Target, a DUF1877 domain-containing protein from Actinomycetes: MGMTWDGWALTGAEASAVRADPESIWERLNADRTSPSAVDLDKAWHGIHWLLTGDPWTTEGPLASVIFGGEELDGNFGYGPPRLLDPSGVAAIAAALADVDPTTLRARFDPAAMASAEVYPDIWDDADSFAGYLAPNFVAVKEFYRAAAERGQWVLQLLH

Starting design, an 81-residue minibinder: MSRKHRVFEVKMGEFELENAEKFIELYNKNPGKKRKAARDLLIILFLYSASVAKEVYEALKNGAKVTFRIEGDKLVVEVRD

The site lay largely on target loops. Binder helix 1 ran along the target's N76 to G80 stretch, helix 2 covered a hydrophobic patch formed by M3, W45, W57, F68 and Y120, and helix 3 also leaned on target W57. Target E118 offered a negative charge at the rim.

All structures and outcomes here were computed, and no binder was ever made or assayed. Each trial began from the best design so far, called the parent.

## Trial 1: E16W

Binder E16, in helix 1, lay against the target loop and hydrogen-bonded to the backbone of F77, G78 and G80. With tryptophan there, predicted affinity decreased sharply. The variant could not be placed reliably on the target, so its contacts were unknown. The indole was probably too bulky for a spot so near the loop.

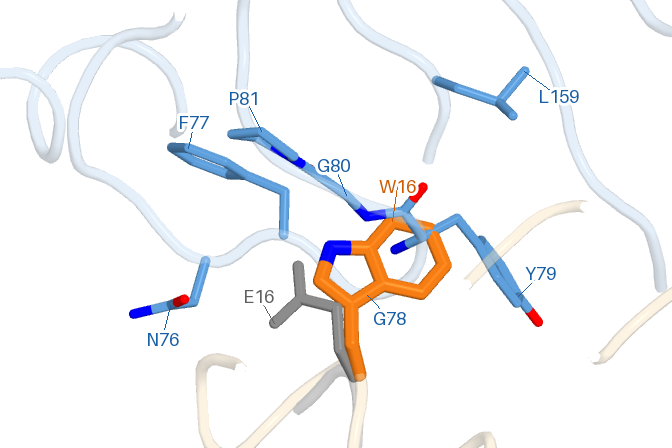
E16W laid onto the parent's pose, with the old side chain in gray, the new in orange, and target N76 to P81 and L159 in blue. The close-ups each come from a single predicted structure, whose polar contacts are dashed; the text counts only contacts that most of the models share.

## Trial 2: E16A

The same glutamate, with its hydrogen bonds to the target loop, was swapped for alanine. Computed binding went up, and this design became the parent. A16 touched only target Y79, while binder F15 gained contact with target G78 and binder L47 with target Y79. Accommodating a long, charged side chain here may have cost more than its hydrogen bonds repaid.

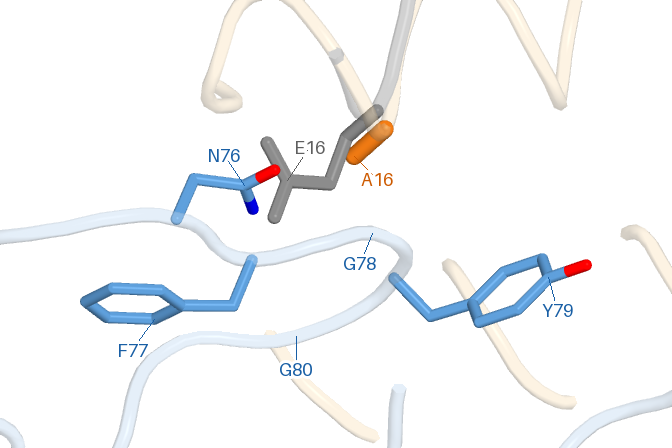
E16A beside target residues N76 to G80.

## Trial 3: L47Q

In helix 2, binder L47 touched target F68, Y79, G80 and L159, and its backbone hydrogen-bonded to target R83. Glutamine scored above the parent and was carried forward. Q47 gave up F68, kept G80, L159 and R83, and hydrogen-bonded to the backbone of Y79. Binder A16 and Y57 also gained hydrogen bonds to the backbones of target F77 and A117, respectively. An unbranched side chain perhaps fitted beside the loop more easily than leucine.

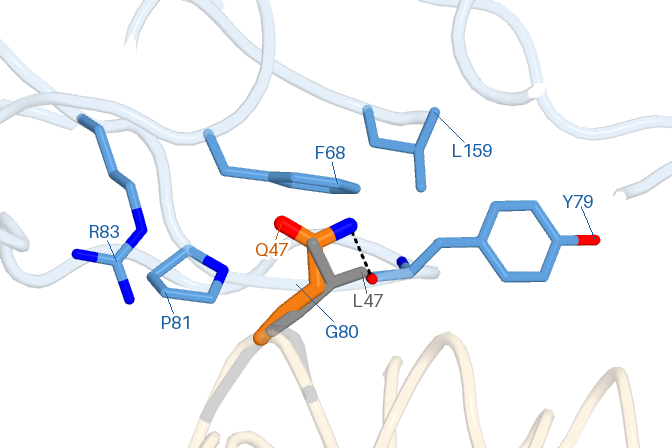
L47Q among target F68, Y79, G80, R83 and L159.

## Trial 4: F15L

Binder F15, in helix 1, rested on target W26, N76 and F77, with a hydrogen bond from its backbone to N76. Leucine left predicted affinity about the same, so the parent stayed. L15 reproduced all these contacts, suggesting that the ring was dispensable.

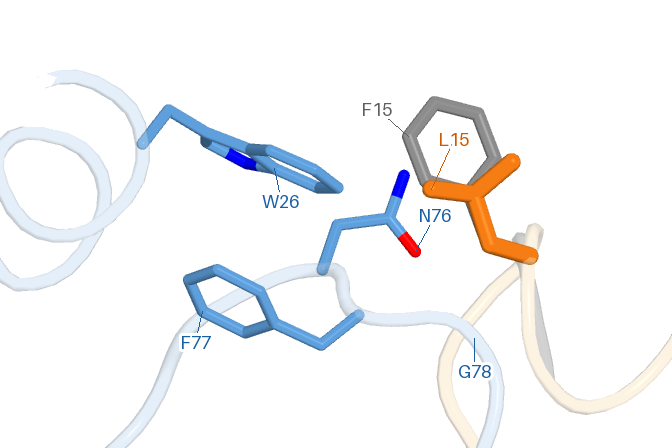
F15L near target W26, N76 and F77.

## Trial 5: I43M and I44M

In helix 2, binder I43 sat among target M3, W45, W57 and Y120, and binder I44 met target Y79. Computed binding went down steeply when both became methionine. No dependable pose emerged. The longer chains may have disrupted the central packing, though neither swap could be blamed alone.

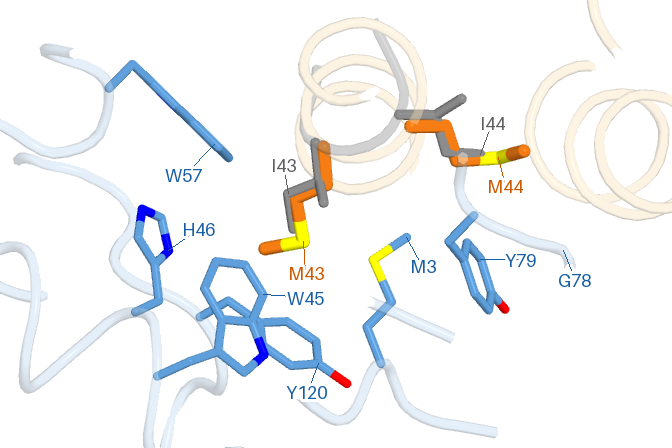
I43M and I44M with target M3, W45, W57, Y79 and Y120.

## Trial 6: F15V and Y48V

Valine replaced binder F15, which touched target W26, N76 and F77, and binder Y48, which lay over target G80 and P81 from helix 2. The pair scored far below the parent. V15 reached only target G78, V48 just grazed target E72 and P81, and helix 1 lost its backbone hydrogen bonds to N76 and F77. One or both valines probably left the loop poorly supported.

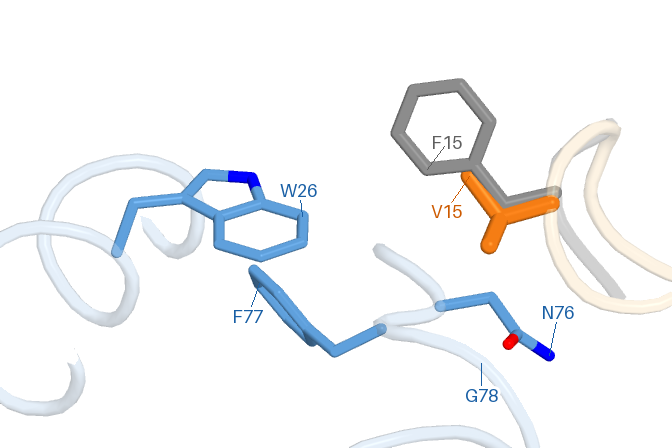
F15V with target W26, N76, F77 and G78.

## Trial 7: K61Q

Binder K61, in helix 3, hydrogen-bonded to the backbone of target S116. Predicted affinity was essentially unchanged with glutamine, and the swap was not kept. Q61 made the same bond, so the charge seemed to matter little.

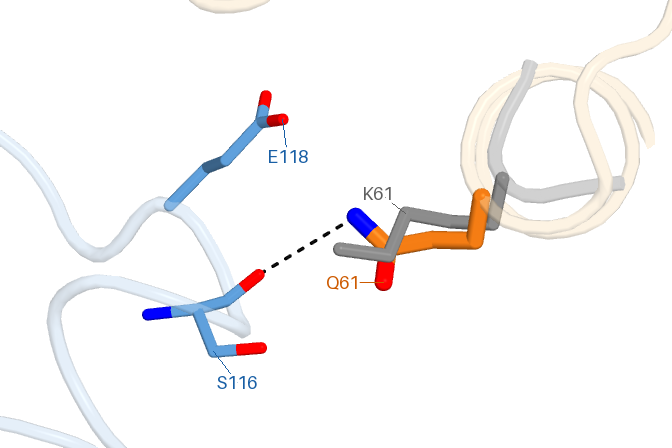
K61Q near target S116 and E118.

## Trial 8: I43L and K54R

Binder I43 occupied the hydrophobic patch, and binder K54, in helix 3, lay against target W57. Computed binding held level after the two swaps, leaving the parent in place. L43 kept all of isoleucine's partners. R54 added a salt bridge to target D55 and a hydrogen bond to the W57 backbone, and binder R39 paired with target D122. Desolvation, or binder Y57's lost contacts with target P56 and A117, may have offset these gains.

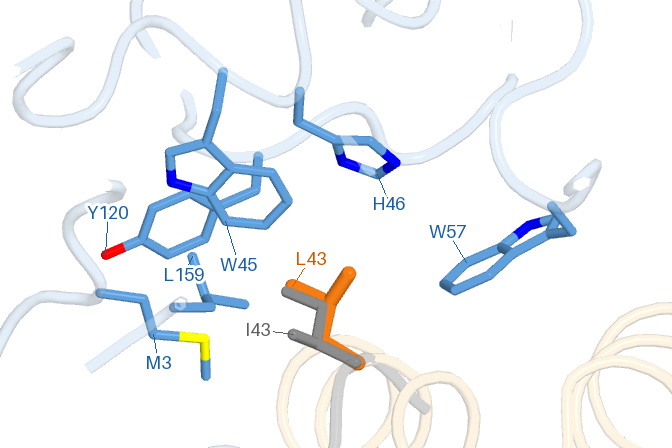
I43L among target M3, W45, W57 and Y120.

## Trial 9: R39L

Binder R39, in helix 2, stretched along target E118 and Y120. Predicted affinity was much lower with leucine. L39 kept Y120 but exchanged E118 for target W57. A likely reason was the removal of a positive charge near the acidic target residues E118 and D122.

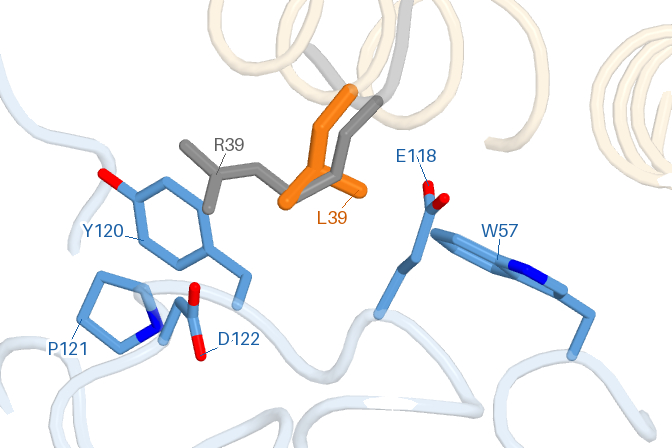
R39L with target W57, E118, Y120 and D122.

## Trial 10: I43V and F46Y

Both swaps lay in helix 2, where binder I43 touched target M3, W45, W57 and Y120, and binder F46 touched target W57, T59 and F68. Predicted affinity decreased. V43 no longer reached Y120, Y46 retained only W57, and binder K54 came away from that tryptophan. Thinner coverage of the hydrophobic patch was a plausible cause, with each swap's share unknown.

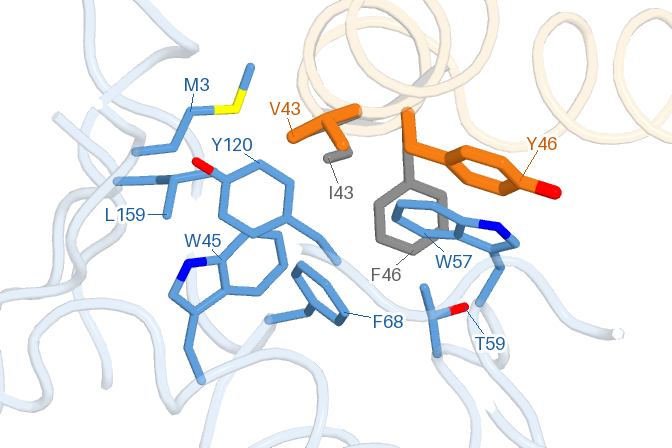
I43V and F46Y facing target W45, W57, T59, F68 and Y120.

## Trial 11: Q47M

Binder Q47 hydrogen-bonded to the backbone of target Y79 and touched G80 and L159. Methionine scored on a par with the parent and was not adopted. M47 lacked that bond but contacted target F68, Y79, G80 and L159, and its backbone still held R83. Unbranched shape therefore seemed a better explanation than polarity for the earlier gain over leucine.

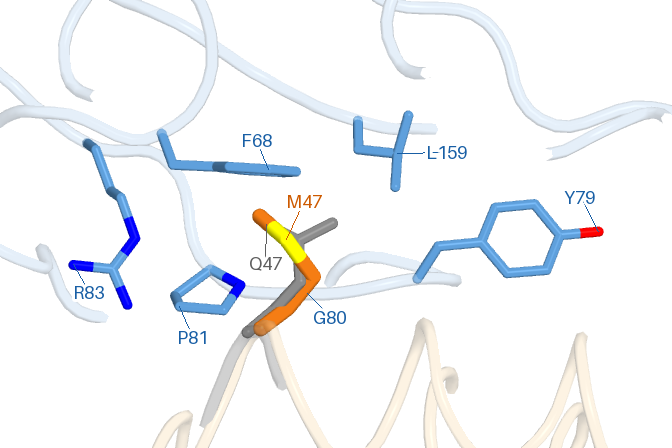
Q47M among target F68, Y79, G80, R83 and L159.

## Trial 12: A16Y

Binder A16 met the target through a backbone-to-backbone hydrogen bond with F77. With tyrosine, computed binding went down by a wide margin. Y16 touched every target residue from G75 to G80 and hydrogen-bonded to the loop's backbone. However, binder E14, F15 and Y48 lost contact with target N76, W26 and G80, respectively. The large ring apparently made its contacts at its neighbors' expense.

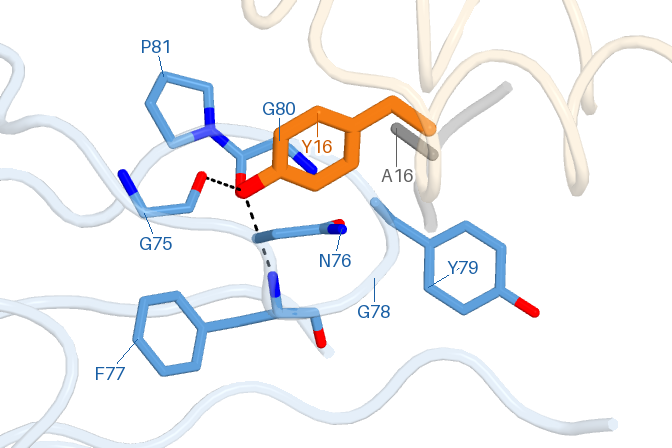
A16Y against target residues G75 to P81.

## Trial 13: F46H and K54I

Binder F46 touched target W57, T59 and F68, and binder K54 rested on the same tryptophan. Predicted affinity increased, and both swaps passed into the new parent. H46 lost T59 but kept W57 and F68, adding a hydrogen bond to the W57 backbone. I54 stayed on W57. A ring able to hydrogen-bond and a more hydrophobic neighbor could each have suited this tryptophan, but their effects were not separated.

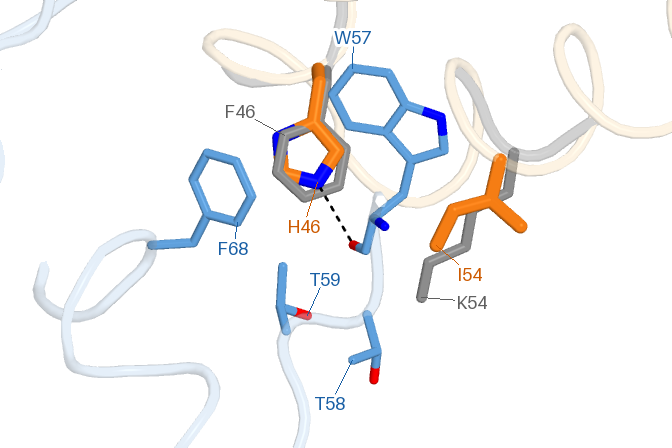
F46H and K54I around target W57, T58, T59 and F68.

## Trial 14: F15L and Y48W

Binder F15 contacted target W26, N76 and F77, while binder Y48 covered target G80 and P81. The double swap made no clear difference to computed binding and was set aside. L15 lost W26 this time, and binder A16 lost its bond to target F77. W48 kept both partners and hydrogen-bonded to the backbone of target Y79. Position 48 seemed to have room for a larger ring.

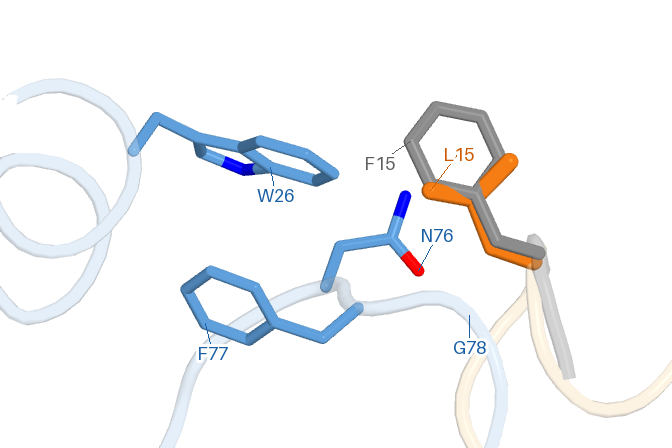
F15L beside target W26, N76, F77 and G78.

## Trial 15: F15Q

Binder F15, still on target W26, N76 and F77, was swapped for glutamine. The variant scored about level with the parent, which was retained. Q15 lost W26, stayed on N76 and F77, and added a hydrogen bond to the N76 backbone. Reaching the loop appeared to matter more than being hydrophobic.

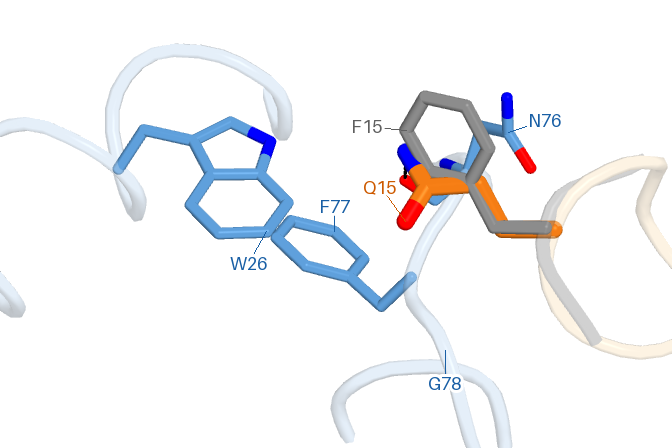
F15Q near target W26, N76 and F77.

## Trial 16: Y57F

In helix 3, binder Y57 touched target P56, W57 and A117 and hydrogen-bonded to the A117 backbone. Predicted affinity was similar with phenylalanine, so tyrosine stayed. F57 contacted target P56, W57 and E118 without the hydrogen bond, implying that the hydroxyl contributed little.

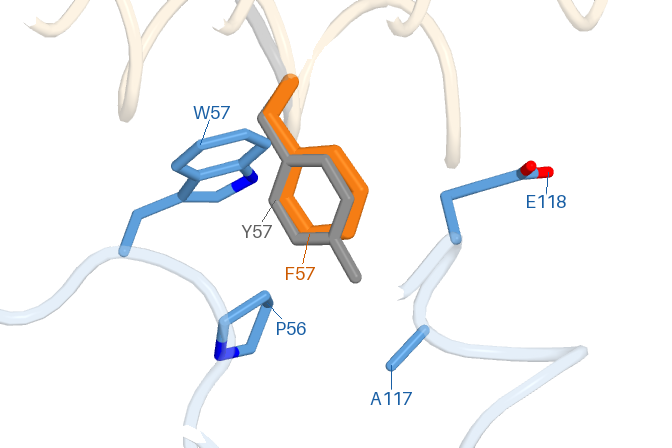
Binder Y57F with target P56, W57, A117 and E118.

## Trial 17: R35W

Binder R35, in helix 2, formed a salt bridge with target E118 and a hydrogen bond to the backbone of target A115. Computed binding hardly moved with tryptophan, and the parent stood. W35 lay against E118 with neither polar bond, and binder R39 lost its E118 contact. These rim interactions were perhaps worth little in competition with water.

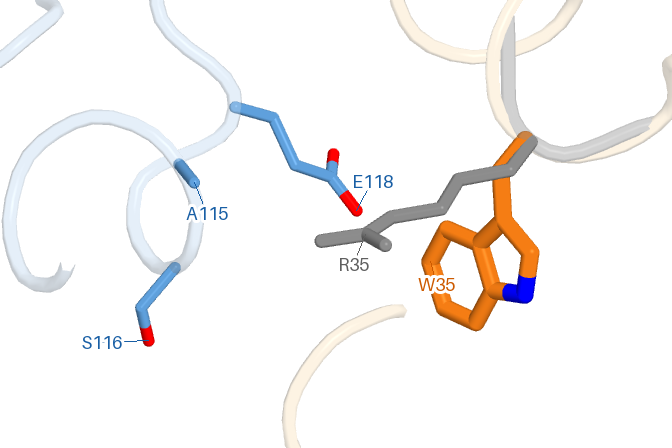
R35W beside target A115, S116 and E118.

## Trial 18: L42T

Binder L42, in helix 2, touched target W57. Threonine scored much like the parent and was not carried forward. T42 still reached W57, so a smaller side chain apparently sufficed.

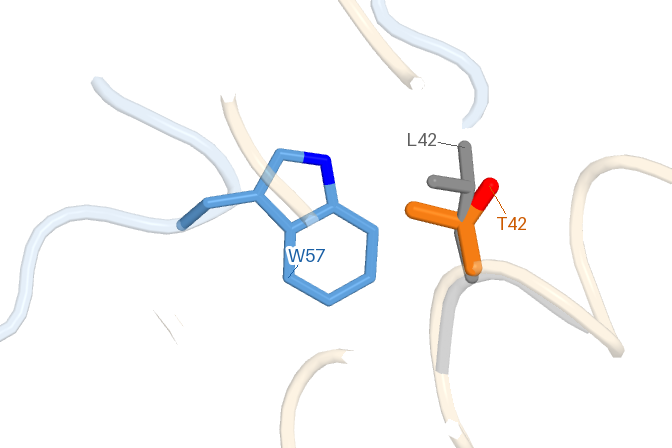
L42T next to target W57.

## The final design

The best design came from trial 13 and carried E16A, F46H, L47Q and K54I. Its predicted affinity was far higher than the starting design's, and its interface was modelled with confidence.

Final sequence: MSRKHRVFEVKMGEFALENAEKFIELYNKNPGKKRKAARDLLIILHQYSASVAIEVYEALKNGAKVTFRIEGDKLVVEVRD

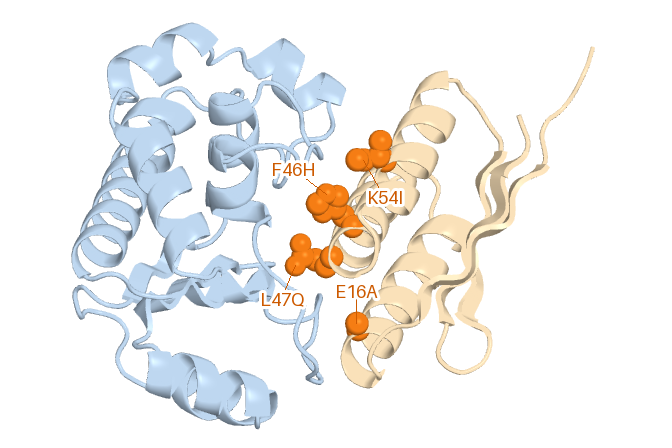
The final complex, with the target in pale blue, the binder in pale orange and the side chains changed from the start as orange spheres.

## What this target wants

Along the target's N76 to P81 loop, the predictions favored a close backbone approach. That meant a small residue at binder position 16, where alanine outdid glutamate and large aromatics fared very badly, and unbranched glutamine or methionine at 47. Position 15 accepted phenylalanine, leucine or glutamine. A broad ring at 48 looked safest, and paired valines at 15 and 48 were best avoided.

On the hydrophobic patch, the predictions favored isoleucine at binder positions 43 and 44, with histidine at 46 and isoleucine at 54 together against target W57. Leucine at 43 was tolerated alongside K54R, whereas the double methionine swap and the I43V and F46Y pair were disfavored.

At the acidic rim, binder position 39 strongly preferred arginine to leucine, while 35, 42, 57 and 61 each tolerated the one alternative tried. Added contacts alone did not ensure higher predicted affinity, least of all when a side chain gained them while its neighbors lost theirs.